# Antibody Fv variants against Immunity protein 53

The target is Immunity protein 53 from Bacteroidota, possibly a single domain of it: MEILDWIQNWFKDNCDGDWEQGEGIQITTLENPGWEIEIDISNTSIANITIDGILNEKSKKDWYGVKIENQRFTASGDAGKLKFLLELFREMIEKIEN

The starting Fv, with VH and VL each numbered sequentially: VH: QVQLVQSGAELKKPGASVKLSCKASGYTFKYSYVSWVKQATGQGLEWIGEIVPAWDRTYYNEKFKGRATLTADKSTSTAYMELRSLRSEDSAVYFCARADYNGRLEIWGTGTTVTVSS VL: DIQMTQSPSSLSASVGDRVTITCKASDHLDDGVAWYQQKPGQAPRLLISGTSRLETGVPSRFSGSGTGKDYTLTISSLQPEDFATYYCQQSEDDTTTFGGGTKVEIK

Modelled complex:
């Protein structure tokens, strides 16, 4: 399944009348430049997971980071990483649910 | 208005350490680069390294790697540079600067003078 | 690390003169150079980025050019306020190197 369809379906499946009234999914651009994705995971199988910040960095122009804390998935990366960050979230959800 | 306010002058003895601060205001500190540059009296500019506060991304000039440590406190928008095992040739003005991802030093602090004397 | 050799180390010139400062890189630069001006007792000021792009507020008498390993800063008509030291900079491959500086003295 294409990642845009997957994240859209995941969002729909997580709506329960309360969850979507919170922070939901936030995708923003960064100044340096890059992307940041923040997802409220309180209603998910990974809600009780904590991941201290993990940084994968090959250069100033090729990097990403991921963390889970306080029931929030946070991932950031360089300007070319939007799709990759979404795929990273999908991978974590699917690995735990399987 | 973008500003970088640096800590005051330091007088140290050889073998000591110094930790300099650089407080940022007027921009998003978390995802900007903060560079550190050394200038000994009457000498040129020497890049020490830089940090992006988010994810603690750091880059060092090999000459300073092992003696210099760059850190940042996002809650106070303050970058730090610690230099250990000080020698007389470490006497210099130390600047912090906001850099872009191409390493261009757009905004500079006023500098902190470090004097190392026995 | 790519080394930057800047010349001359100093020069004296009169108001109105054309001044040229050069930097030579030890290896080819894809991202070009930046140029900085520093007056006594002050922090450096960014003048030019991307080899030739003039920063906001920098007078048009300043210009930059170059490619590969060879770069120049030109002041087309030197003014009294241009008395300063000038530095070139490269930032290839996540490292930064400055030239040794050129002190411009007004006669």
């Amino acid at each position: 399944m294409e990642i845009l369809d997957w994240i859209q379906n995941w969002f729909k499946d997580n709506c329960d009348g309360d969850w979507e009234q919170g922070e939901g999914i936030q995708i923003t651009t960064l100044e340096n430049p890059g992307w940041e994705i923040e997802i409220d995971i309180s209603n998910t199988s990974i809600a009780n997971i904590t991941i201290d910040g993990i940084l994968n960095e090959k250069s100033k122009k090729d990097w990403y980071g991921v963390k889970i804390e306080n029931q929030r998935f946070t991932a950031s990366g360089d300007a070319g990483k939007l799709k990759f960050l979404l795929e990273l979230f999908r991978e974590m959800i699917e690995k735990i649910e399987n | 208005q973008v500003q970088l306010v640096q800590s005051g002058a330091e007088l140290k003895k050889p073998g000591a350490s110094v930790k300099l601060s650089c407080k940022a205001s007027g921009y998003t500190f978390k995802y900007s680069y903060v560079s550190w540059v050394k200038q000994a009296t009457g000498q040129g500019l020497e890049w020490i390294g830089e940090i992006v506060p988010a994810w603690d991304r750091t880059y060092y000039n090999e000459k300073f790697k092992g003696r210099a440590t760059l850190t940042a406190d996002k809650s106070t928008s303050t970058a730090y540079m610690e230099l250990r095992s000080l020698r007389s040739e470490d006497s210099a003005v130390y600047f912090c600067a906001r850099a872009d991802y191409n390493g261009r030093l757009e905004i500079w602090g006023t500098g902190t003078t470090v004097t190392v004397s026995s | 690390d790519i080394q930057m050799t800047q010349s001359p180390s100093s020069l004296s010139a009169s108001v109105g003169d054309r001044v040229t400062i050069t930097c030579k890189a030890s290896d080819h630069l894809d991202d070009g150079v930046a140029w900085y001006q520093q007056k006594p007792g002050q922090a450096p000021r960014l003048l030019i980025s991307g080899t030739s792009r003039l920063e906001t507020g920098v007078p048009s008498r300043f210009s930059g050019s170059g490619t590969g390993k060879d770069y120049t800063l030109t002041i087309s008509s030197l003014q009294p306020e241009d008395f300063a030291t000038y530095y070139c900079q490269q930032s290839e491959d996540d490292t930064t190197t400055f030239g040794g500086g050129t002190k411009v003295e007004i006669k």

All structures and binding outcomes here are computed predictions, and none has been measured in an experiment.

## 1. VH Tyr33→Leu and VH Tyr59→Lys

The starting design is the first reference for comparison. Its VH Tyr33, in CDR-H1, rests against target Asn32 and Lys60. VH Tyr59, in CDR-H2, lies against target Glu57 and Lys60 and hydrogen-bonds to Glu57. How does substituting Leu and Lys affect predicted binding strength?

It decreases, and the reference stays. The variant has no reliable binding pose. Both aromatic rings beside target Lys60 are gone and a like charge is placed near it. Either could be harmful, and the pair does not separate them.

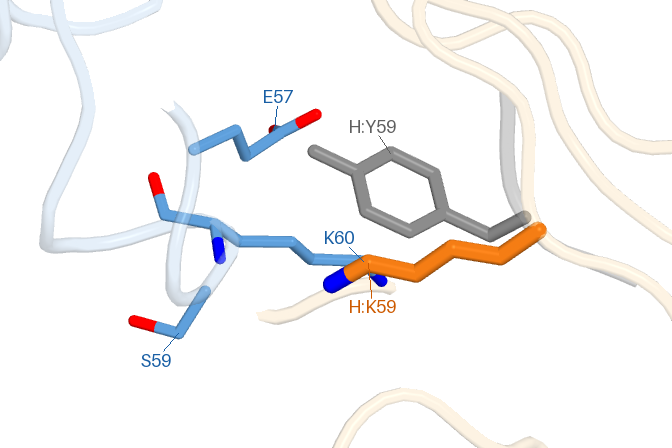
VH Tyr59→Lys, laid onto the earlier design's pose near target Glu57, Ser59 and Lys60, with the old side chain gray, the new one orange and target residues blue. These views use one predicted model apiece and draw its polar contacts as dashes; some don't hold up in repeat predictions, and the text doesn't count them.

## 2. VH Tyr101→Arg

VH Tyr101, in CDR-H3, touches the target's loop residues Pro33 and Lys61. Is the Fv predicted to be a worse binder than the reference with Arg here?

No, it is predicted to bind about the same, so Tyr stays. Arg keeps the contact with target Pro33 but loses Lys61. Its hydrocarbon stem may cover the proline well enough to stand in for the ring.

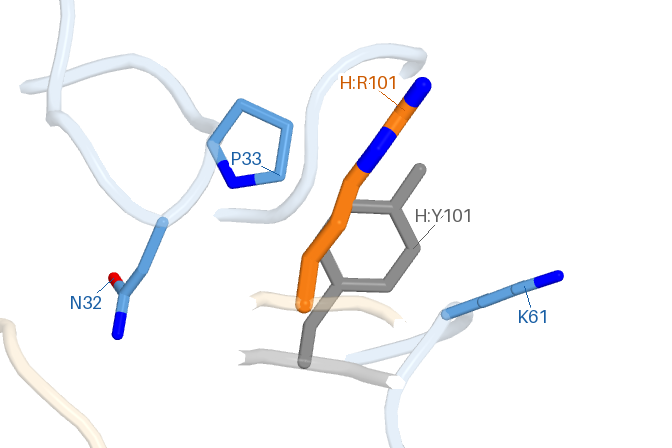
VH Tyr101→Arg with target Asn32, Pro33 and Lys61.

## 3. VH Tyr31→Trp

VH Tyr31, in CDR-H1, touches target Leu30, Asn32 and Glu36. It hydrogen-bonds to target Glu36 and Ser76, and through its backbone to Asn32. What is the call on Trp: keep, cut or indifferent?

Indifferent; predicted binding is flat and the reference is unchanged. Trp keeps the backbone bond and lies against target Leu30, Trp63 and Ser76, but the hydroxyl's bonds are gone. Meanwhile VH Arg57 gains a hydrogen bond to target Asn32, and VH Trp55 loses touch with target Trp63. The gains and losses may simply cancel.

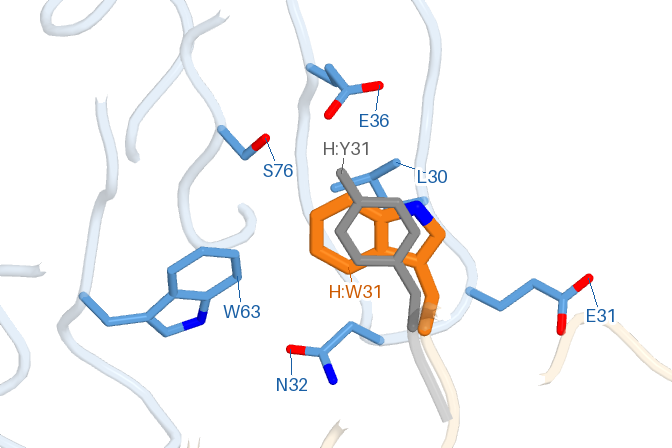
VH Tyr31→Trp with target Leu30, Glu31, Asn32, Glu36, Trp63 and Ser76.

## 4. VH Tyr59→Phe

VH Tyr59 sets its ring against target Glu57 and Lys60 and hydrogen-bonds to Glu57. Is predicted binding preserved, improved or reduced with Phe?

It is improved, and this variant becomes the reference. Phe gives up the hydrogen bond but still touches both target residues. The ring against their long side chains seems to be what counts, while the hydroxyl's bond may not repay the cost of shedding water.

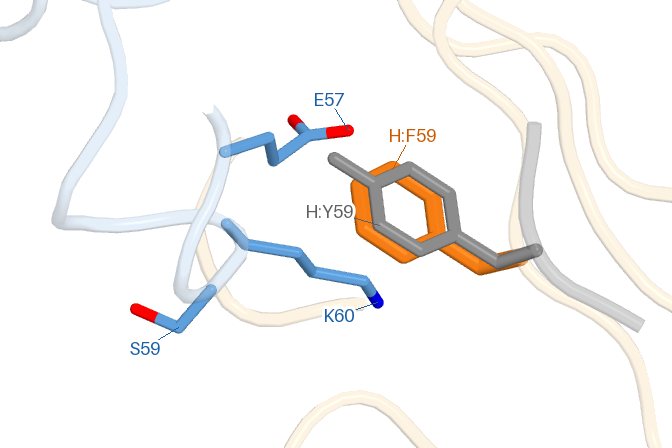
VH Tyr59→Phe with target Glu57, Ser59 and Lys60.

## 5. VH Tyr33→His and VH Trp55→Met

VH Tyr33 touches target Asn32 and Lys60. VH Trp55, in CDR-H2, covers target Gly53, Trp63, Gly65, Val66, Lys67 and Ser76, and in this reference also hydrogen-bonds to Ser76. What do His and Met do to predicted binding strength?

It falls sharply, no dependable pose emerges, and neither substitution is kept. Lacking a side chain, target Gly65 leaves room on the strand surface for a broad, flat indole, which Met probably cannot fill. The smaller, more polar His could also contribute.

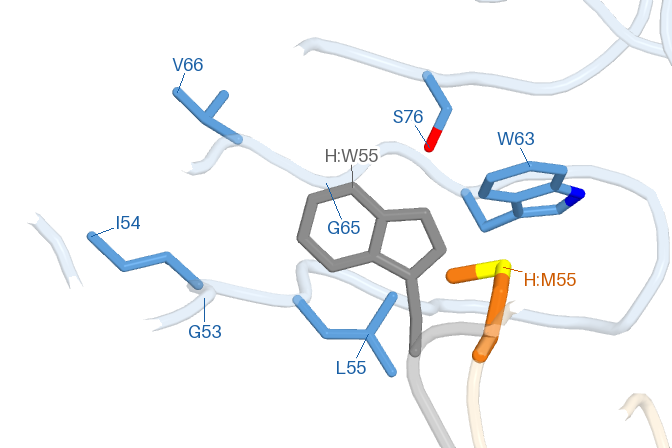
VH Trp55→Met with target Gly53, Ile54, Leu55, Trp63, Gly65, Val66 and Ser76.

## 6. VH Asn102→Tyr

VH Asn102, in CDR-H3, only grazes target Lys61. With Tyr in its place, is the Fv expected to bind worse than the reference?

No, predicted binding is about the same, and Asn stays. Tyr makes no lasting contact with the target. The position appears to lie at the rim of the interface, where added bulk finds little to rest on.

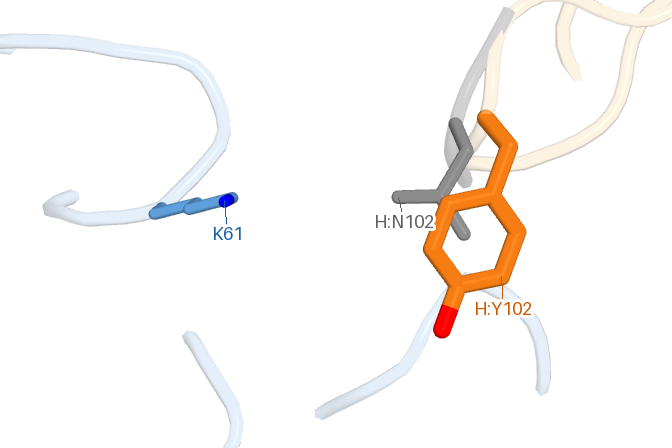
VH Asn102→Tyr with target Lys61.

## 7. VH Ser32→Gln and VH Phe59→Tyr

VH Ser32, in CDR-H1, hydrogen-bonds to target Glu31, while VH Phe59 lies against target Glu57 and Lys60. Keep, cut or indifferent on Gln and Tyr together?

Cut; predicted binding worsens. Gln retains the bond to target Glu31 and Tyr restores the one to target Glu57, but VH Arg57 loses the reference's hydrogen bond to the backbone of target Lys60. Undoing the gain of variant 4 could explain the decline, although Gln's own effect is unknown.

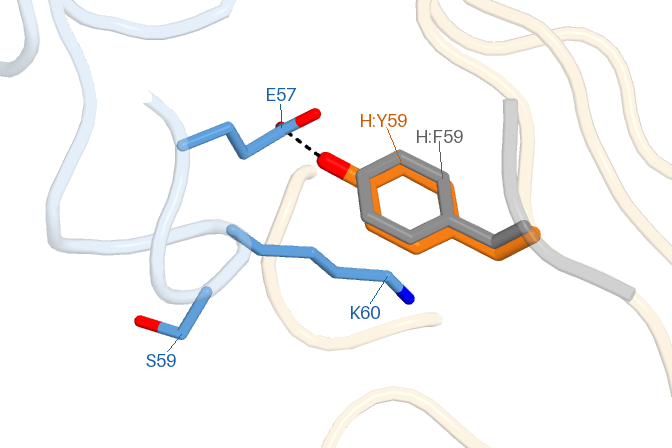
VH Phe59→Tyr with target Glu57, Ser59 and Lys60.

## 8. VH Arg57→Tyr

VH Arg57, in CDR-H2, runs along target Leu55, Glu57 and Trp63. It forms a salt bridge with Glu57 and hydrogen-bonds to the backbone of target Lys60. Does Tyr preserve, improve or reduce predicted binding?

It reduces it greatly, and Arg stays. The variant cannot be placed on the target with confidence. Tyr offers a flat surface but no charge, and probably cannot reproduce the way the guanidinium group engages both a carboxylate and the backbone.

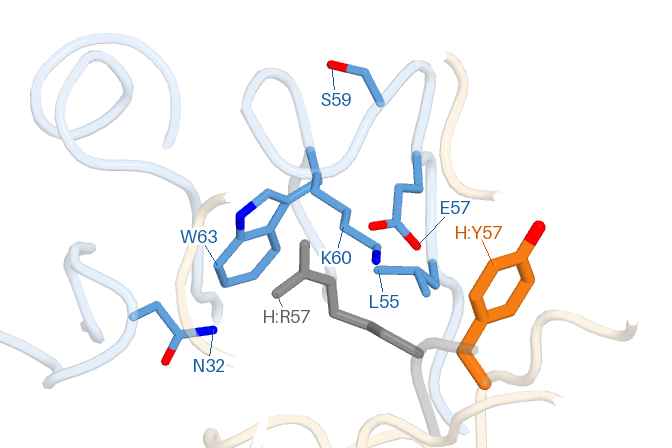
VH Arg57→Tyr with target Asn32, Leu55, Glu57, Ser59, Lys60 and Trp63.

## 9. VH Trp55→Val and VH Phe59→Tyr

VH Trp55 spans the target patch around Trp63, Gly65 and Lys67 and bonds to target Ser76. VH Phe59 touches target Glu57 and Lys60. What impact do Val and Tyr have on predicted binding strength?

It drops steeply, leaving no trustworthy pose, and the reference stands. Earlier designs with VH Tyr59 still adopt a defined pose, so suspicion falls mainly on Val, which is probably too small to cover the patch.

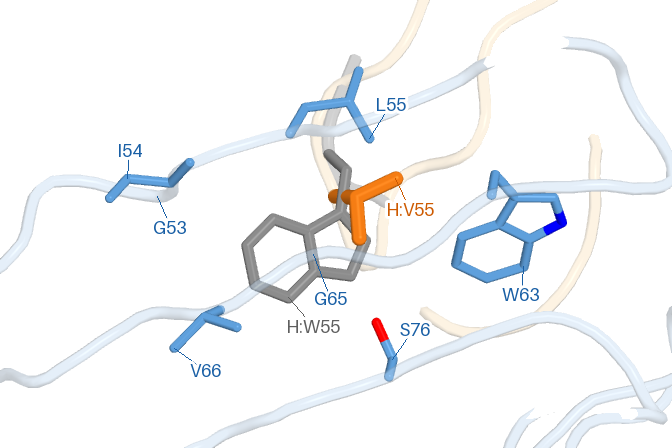
VH Trp55→Val with target Gly53, Ile54, Leu55, Trp63, Gly65, Val66 and Ser76.

## 10. VH Phe59→Gln

The ring of VH Phe59 rests against target Glu57 and Lys60. Is the Fv predicted to be a worse binder than the reference after a change to Gln?

Yes, it is predicted to bind far worse, with no settled pose, so Phe stays. Gln could in principle hydrogen-bond to either target residue. Taken with the Tyr and Phe results, this suggests that the site depends on a ring's broad surface more than on polar partners.

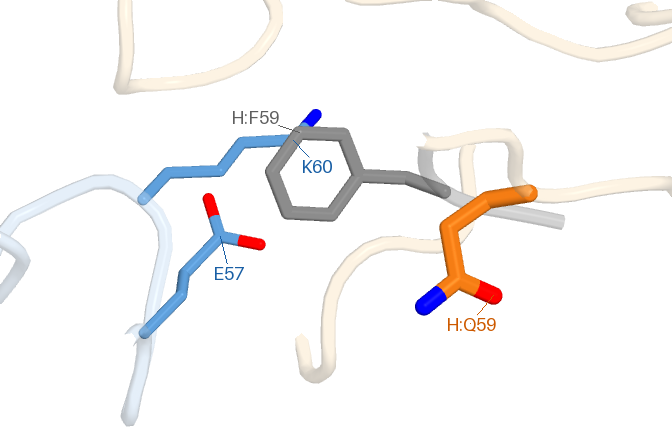
VH Phe59→Gln with target Glu57 and Lys60.

## 11. VH Asn102→Gln

VH Asn102 makes only a glancing contact with target Lys61, and Gln lengthens it by a methylene. Keep, cut or indifferent?

Indifferent; computed binding is level and Asn remains. Like Tyr, Gln finds no persistent partner on the target, which again suggests that the position contributes little in this reference.

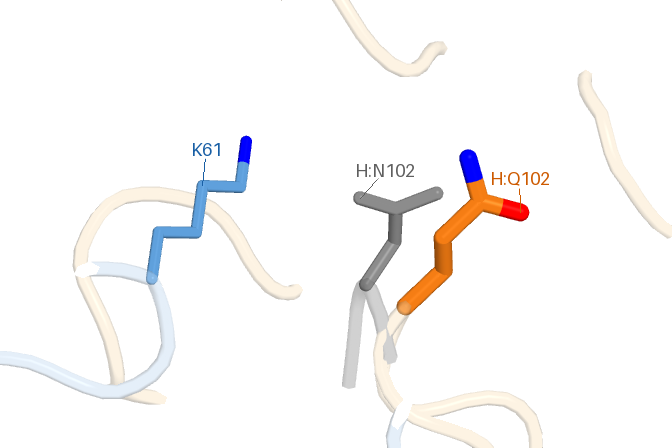
VH Asn102→Gln with target Lys61.

## 12. VH Tyr101→Ile

VH Tyr101 sits against target Pro33 and Lys61. Following a change to Ile, is predicted binding preserved, improved or reduced?

It is improved, and this variant is the new reference. Ile keeps both contacts and also reaches target Lys60, although VL Asp31 loses a salt bridge with target Lys61. A compact, branched hydrophobe may fit between the proline and the lysine stems better than the longer Tyr or Arg.

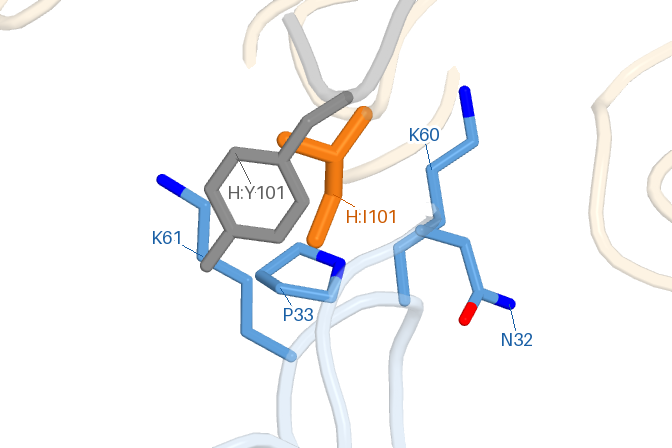
VH Tyr101→Ile with target Asn32, Pro33, Lys60 and Lys61.

## 13. VH Thr28→Arg and VH Tyr33→Phe

In CDR-H1, VH Thr28 hydrogen-bonds to target Glu31, and VH Tyr33 touches target Asn32 and Lys60. How does predicted binding strength respond to Arg and Phe?

It increases, and both enter the reference. Arg lies against target Glu31, forms a salt bridge with it and hydrogen-bonds to the backbone of target Thr29. Phe keeps the old ring's contacts, and VH Asn102 gains a hydrogen bond to target Lys61. The new charge pair is a plausible cause, but removing the hydroxyl could help too.

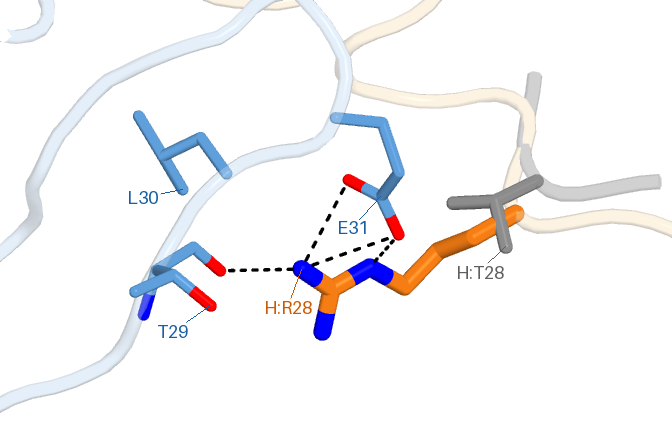
VH Thr28→Arg with target Thr29, Leu30 and Glu31.

## 14. VH Arg57→Lys

VH Arg57 still lies along target Leu55 and Trp63, pairs with target Glu57 and bonds to the backbone of target Lys60. Is the Fv expected to bind worse than the reference with Lys here?

Yes, predicted binding is far worse and the pose becomes uncertain, so Arg stays. Lys keeps the charge and Tyr offered a flat face, yet neither suffices. The site probably needs the guanidinium's combination of charge, flatness and widely spaced hydrogen-bond donors.

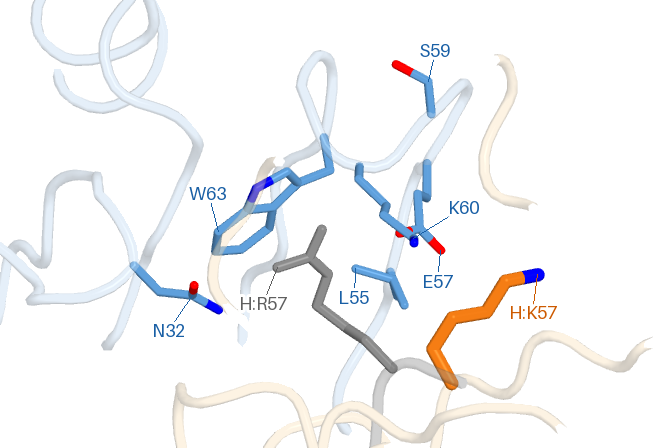
VH Arg57→Lys with target Asn32, Leu55, Glu57, Ser59, Lys60 and Trp63.

## 15. VH Ile101→Trp and VL Asp94→Leu

VH Ile101 touches target Pro33, Lys60 and Lys61. VL Asp94, in CDR-L3, rests against target Ser59 and Lys60 and hydrogen-bonds to the Lys60 backbone. What is the call on Trp and Leu: keep, cut or indifferent?

Cut; predicted binding worsens greatly and no credible pose remains. Trp may crowd the space that Ile fills, while Leu removes a polar, acidic group beside the target's lysine-bearing loop. Neither is tested alone, so either could be responsible.

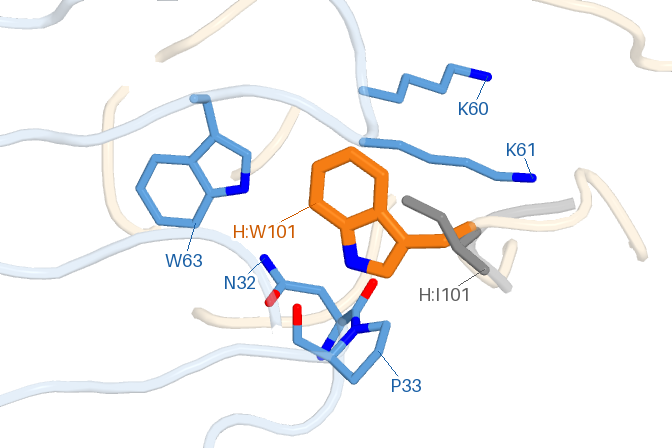
VH Ile101→Trp, laid onto the earlier design's pose, with target Asn32, Pro33, Lys60, Lys61 and Trp63.

## 16. VH Tyr31→Asn and VH Glu106→Leu

VH Tyr31 now touches target Leu30 and Glu36 and hydrogen-bonds to target Glu36 and Ser76. VH Glu106, in CDR-H3, has no consistent contact with the target. Do Asn and Leu preserve, improve or reduce predicted binding?

They improve it, and the pair joins the reference. Asn makes only a backbone hydrogen bond to target Asn32, Leu stays clear of the target, and VH Arg28 loses its bond to the backbone of target Thr29. These contacts do not explain the gain, and neither substitution can be credited alone.

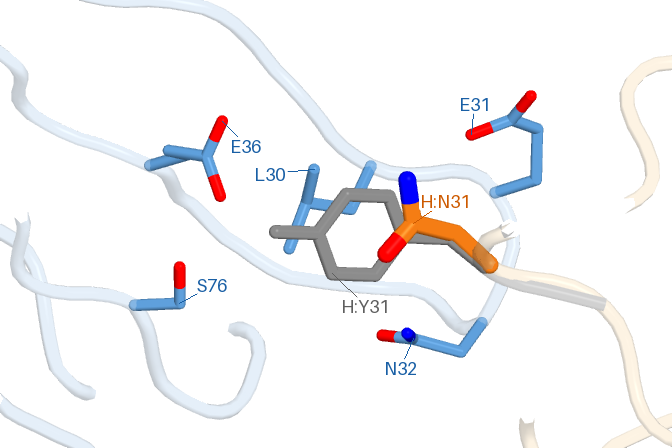
VH Tyr31→Asn with target Leu30, Glu31, Asn32, Glu36 and Ser76.

## 17. VH Phe59→Lys and VH Ile101→Asp

VH Phe59 lies against target Glu57 and Lys60, and VH Ile101 now touches target Asn32, Pro33, Lys60 and Lys61. What effect do Lys and Asp have on predicted binding strength?

It decreases sharply, with no well-defined pose, and both are discarded. Although each new charge has an opposite charge nearby, the pair strips nonpolar surface from around target Lys60. Losing the ring could be enough, as variant 10 suggests, so Asp's share is unknown.

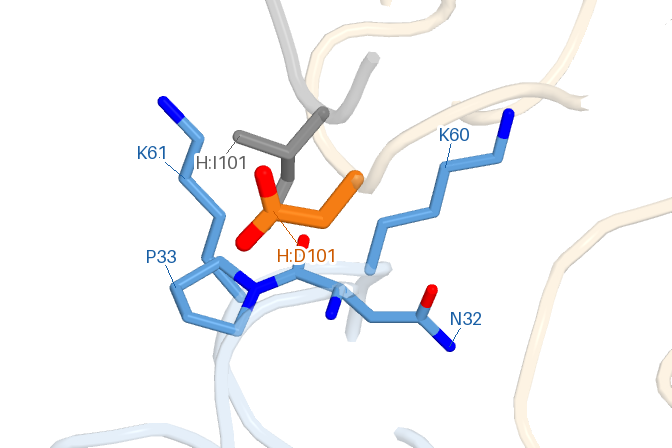
VH Ile101→Asp with target Asn32, Pro33, Lys60 and Lys61.

## What this target wants from a binder

Variant 16 is the best design overall, with a confidently modelled interface and far better predicted binding than the start. It carries Thr28→Arg, Tyr31→Asn, Tyr33→Phe, Tyr59→Phe, Tyr101→Ile and Glu106→Leu, all in VH.

Its sequence is: VH: QVQLVQSGAELKKPGASVKLSCKASGYRFKNSFVSWVKQATGQGLEWIGEIVPAWDRTFYNEKFKGRATLTADKSTSTAYMELRSLRSEDSAVYFCARADINGRLLIWGTGTTVTVSS VL: DIQMTQSPSSLSASVGDRVTITCKASDHLDDGVAWYQQKPGQAPRLLISGTSRLETGVPSRFSGSGTGKDYTLTISSLQPEDFATYYCQQSEDDTTTFGGGTKVEIK

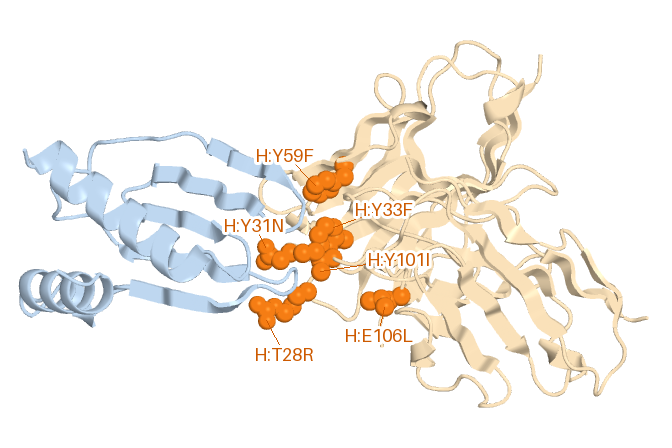
The whole final complex, with the target pale blue, the binder pale orange and the side chains that differ from the start as orange spheres.

On the target's strands, the predictions favor Arg at VH 57, paired with target Glu57 and lying along Leu55 and Trp63. They also favor the broad ring of VH Trp55 over target Trp63, Gly65, Val66 and Lys67, though its replacements are tested only in pairs.

Around target Lys60, they favor nonpolar surface: Phe at VH 59, compact Ile at VH 101 beside target Pro33, and probably an aromatic ring at VH 33. VH Glu50 supplies a salt bridge to that lysine and VL Asp94 bonds to its backbone, though neither is varied alone.

At the edge, VH Arg28 complements target Glu31 as part of a favorable pair of substitutions. VH 31 accepts both large and small residues, and VH 102 appears tolerant.

The predictions argue against replacing VH Arg57, even with Lys, shrinking VH Trp55, or trading the ring at VH 59 for a flexible polar or charged side chain. They also caution against chasing hydrogen bonds for their own sake, since Phe at VH 59 fares better than the Tyr that bonds to target Glu57.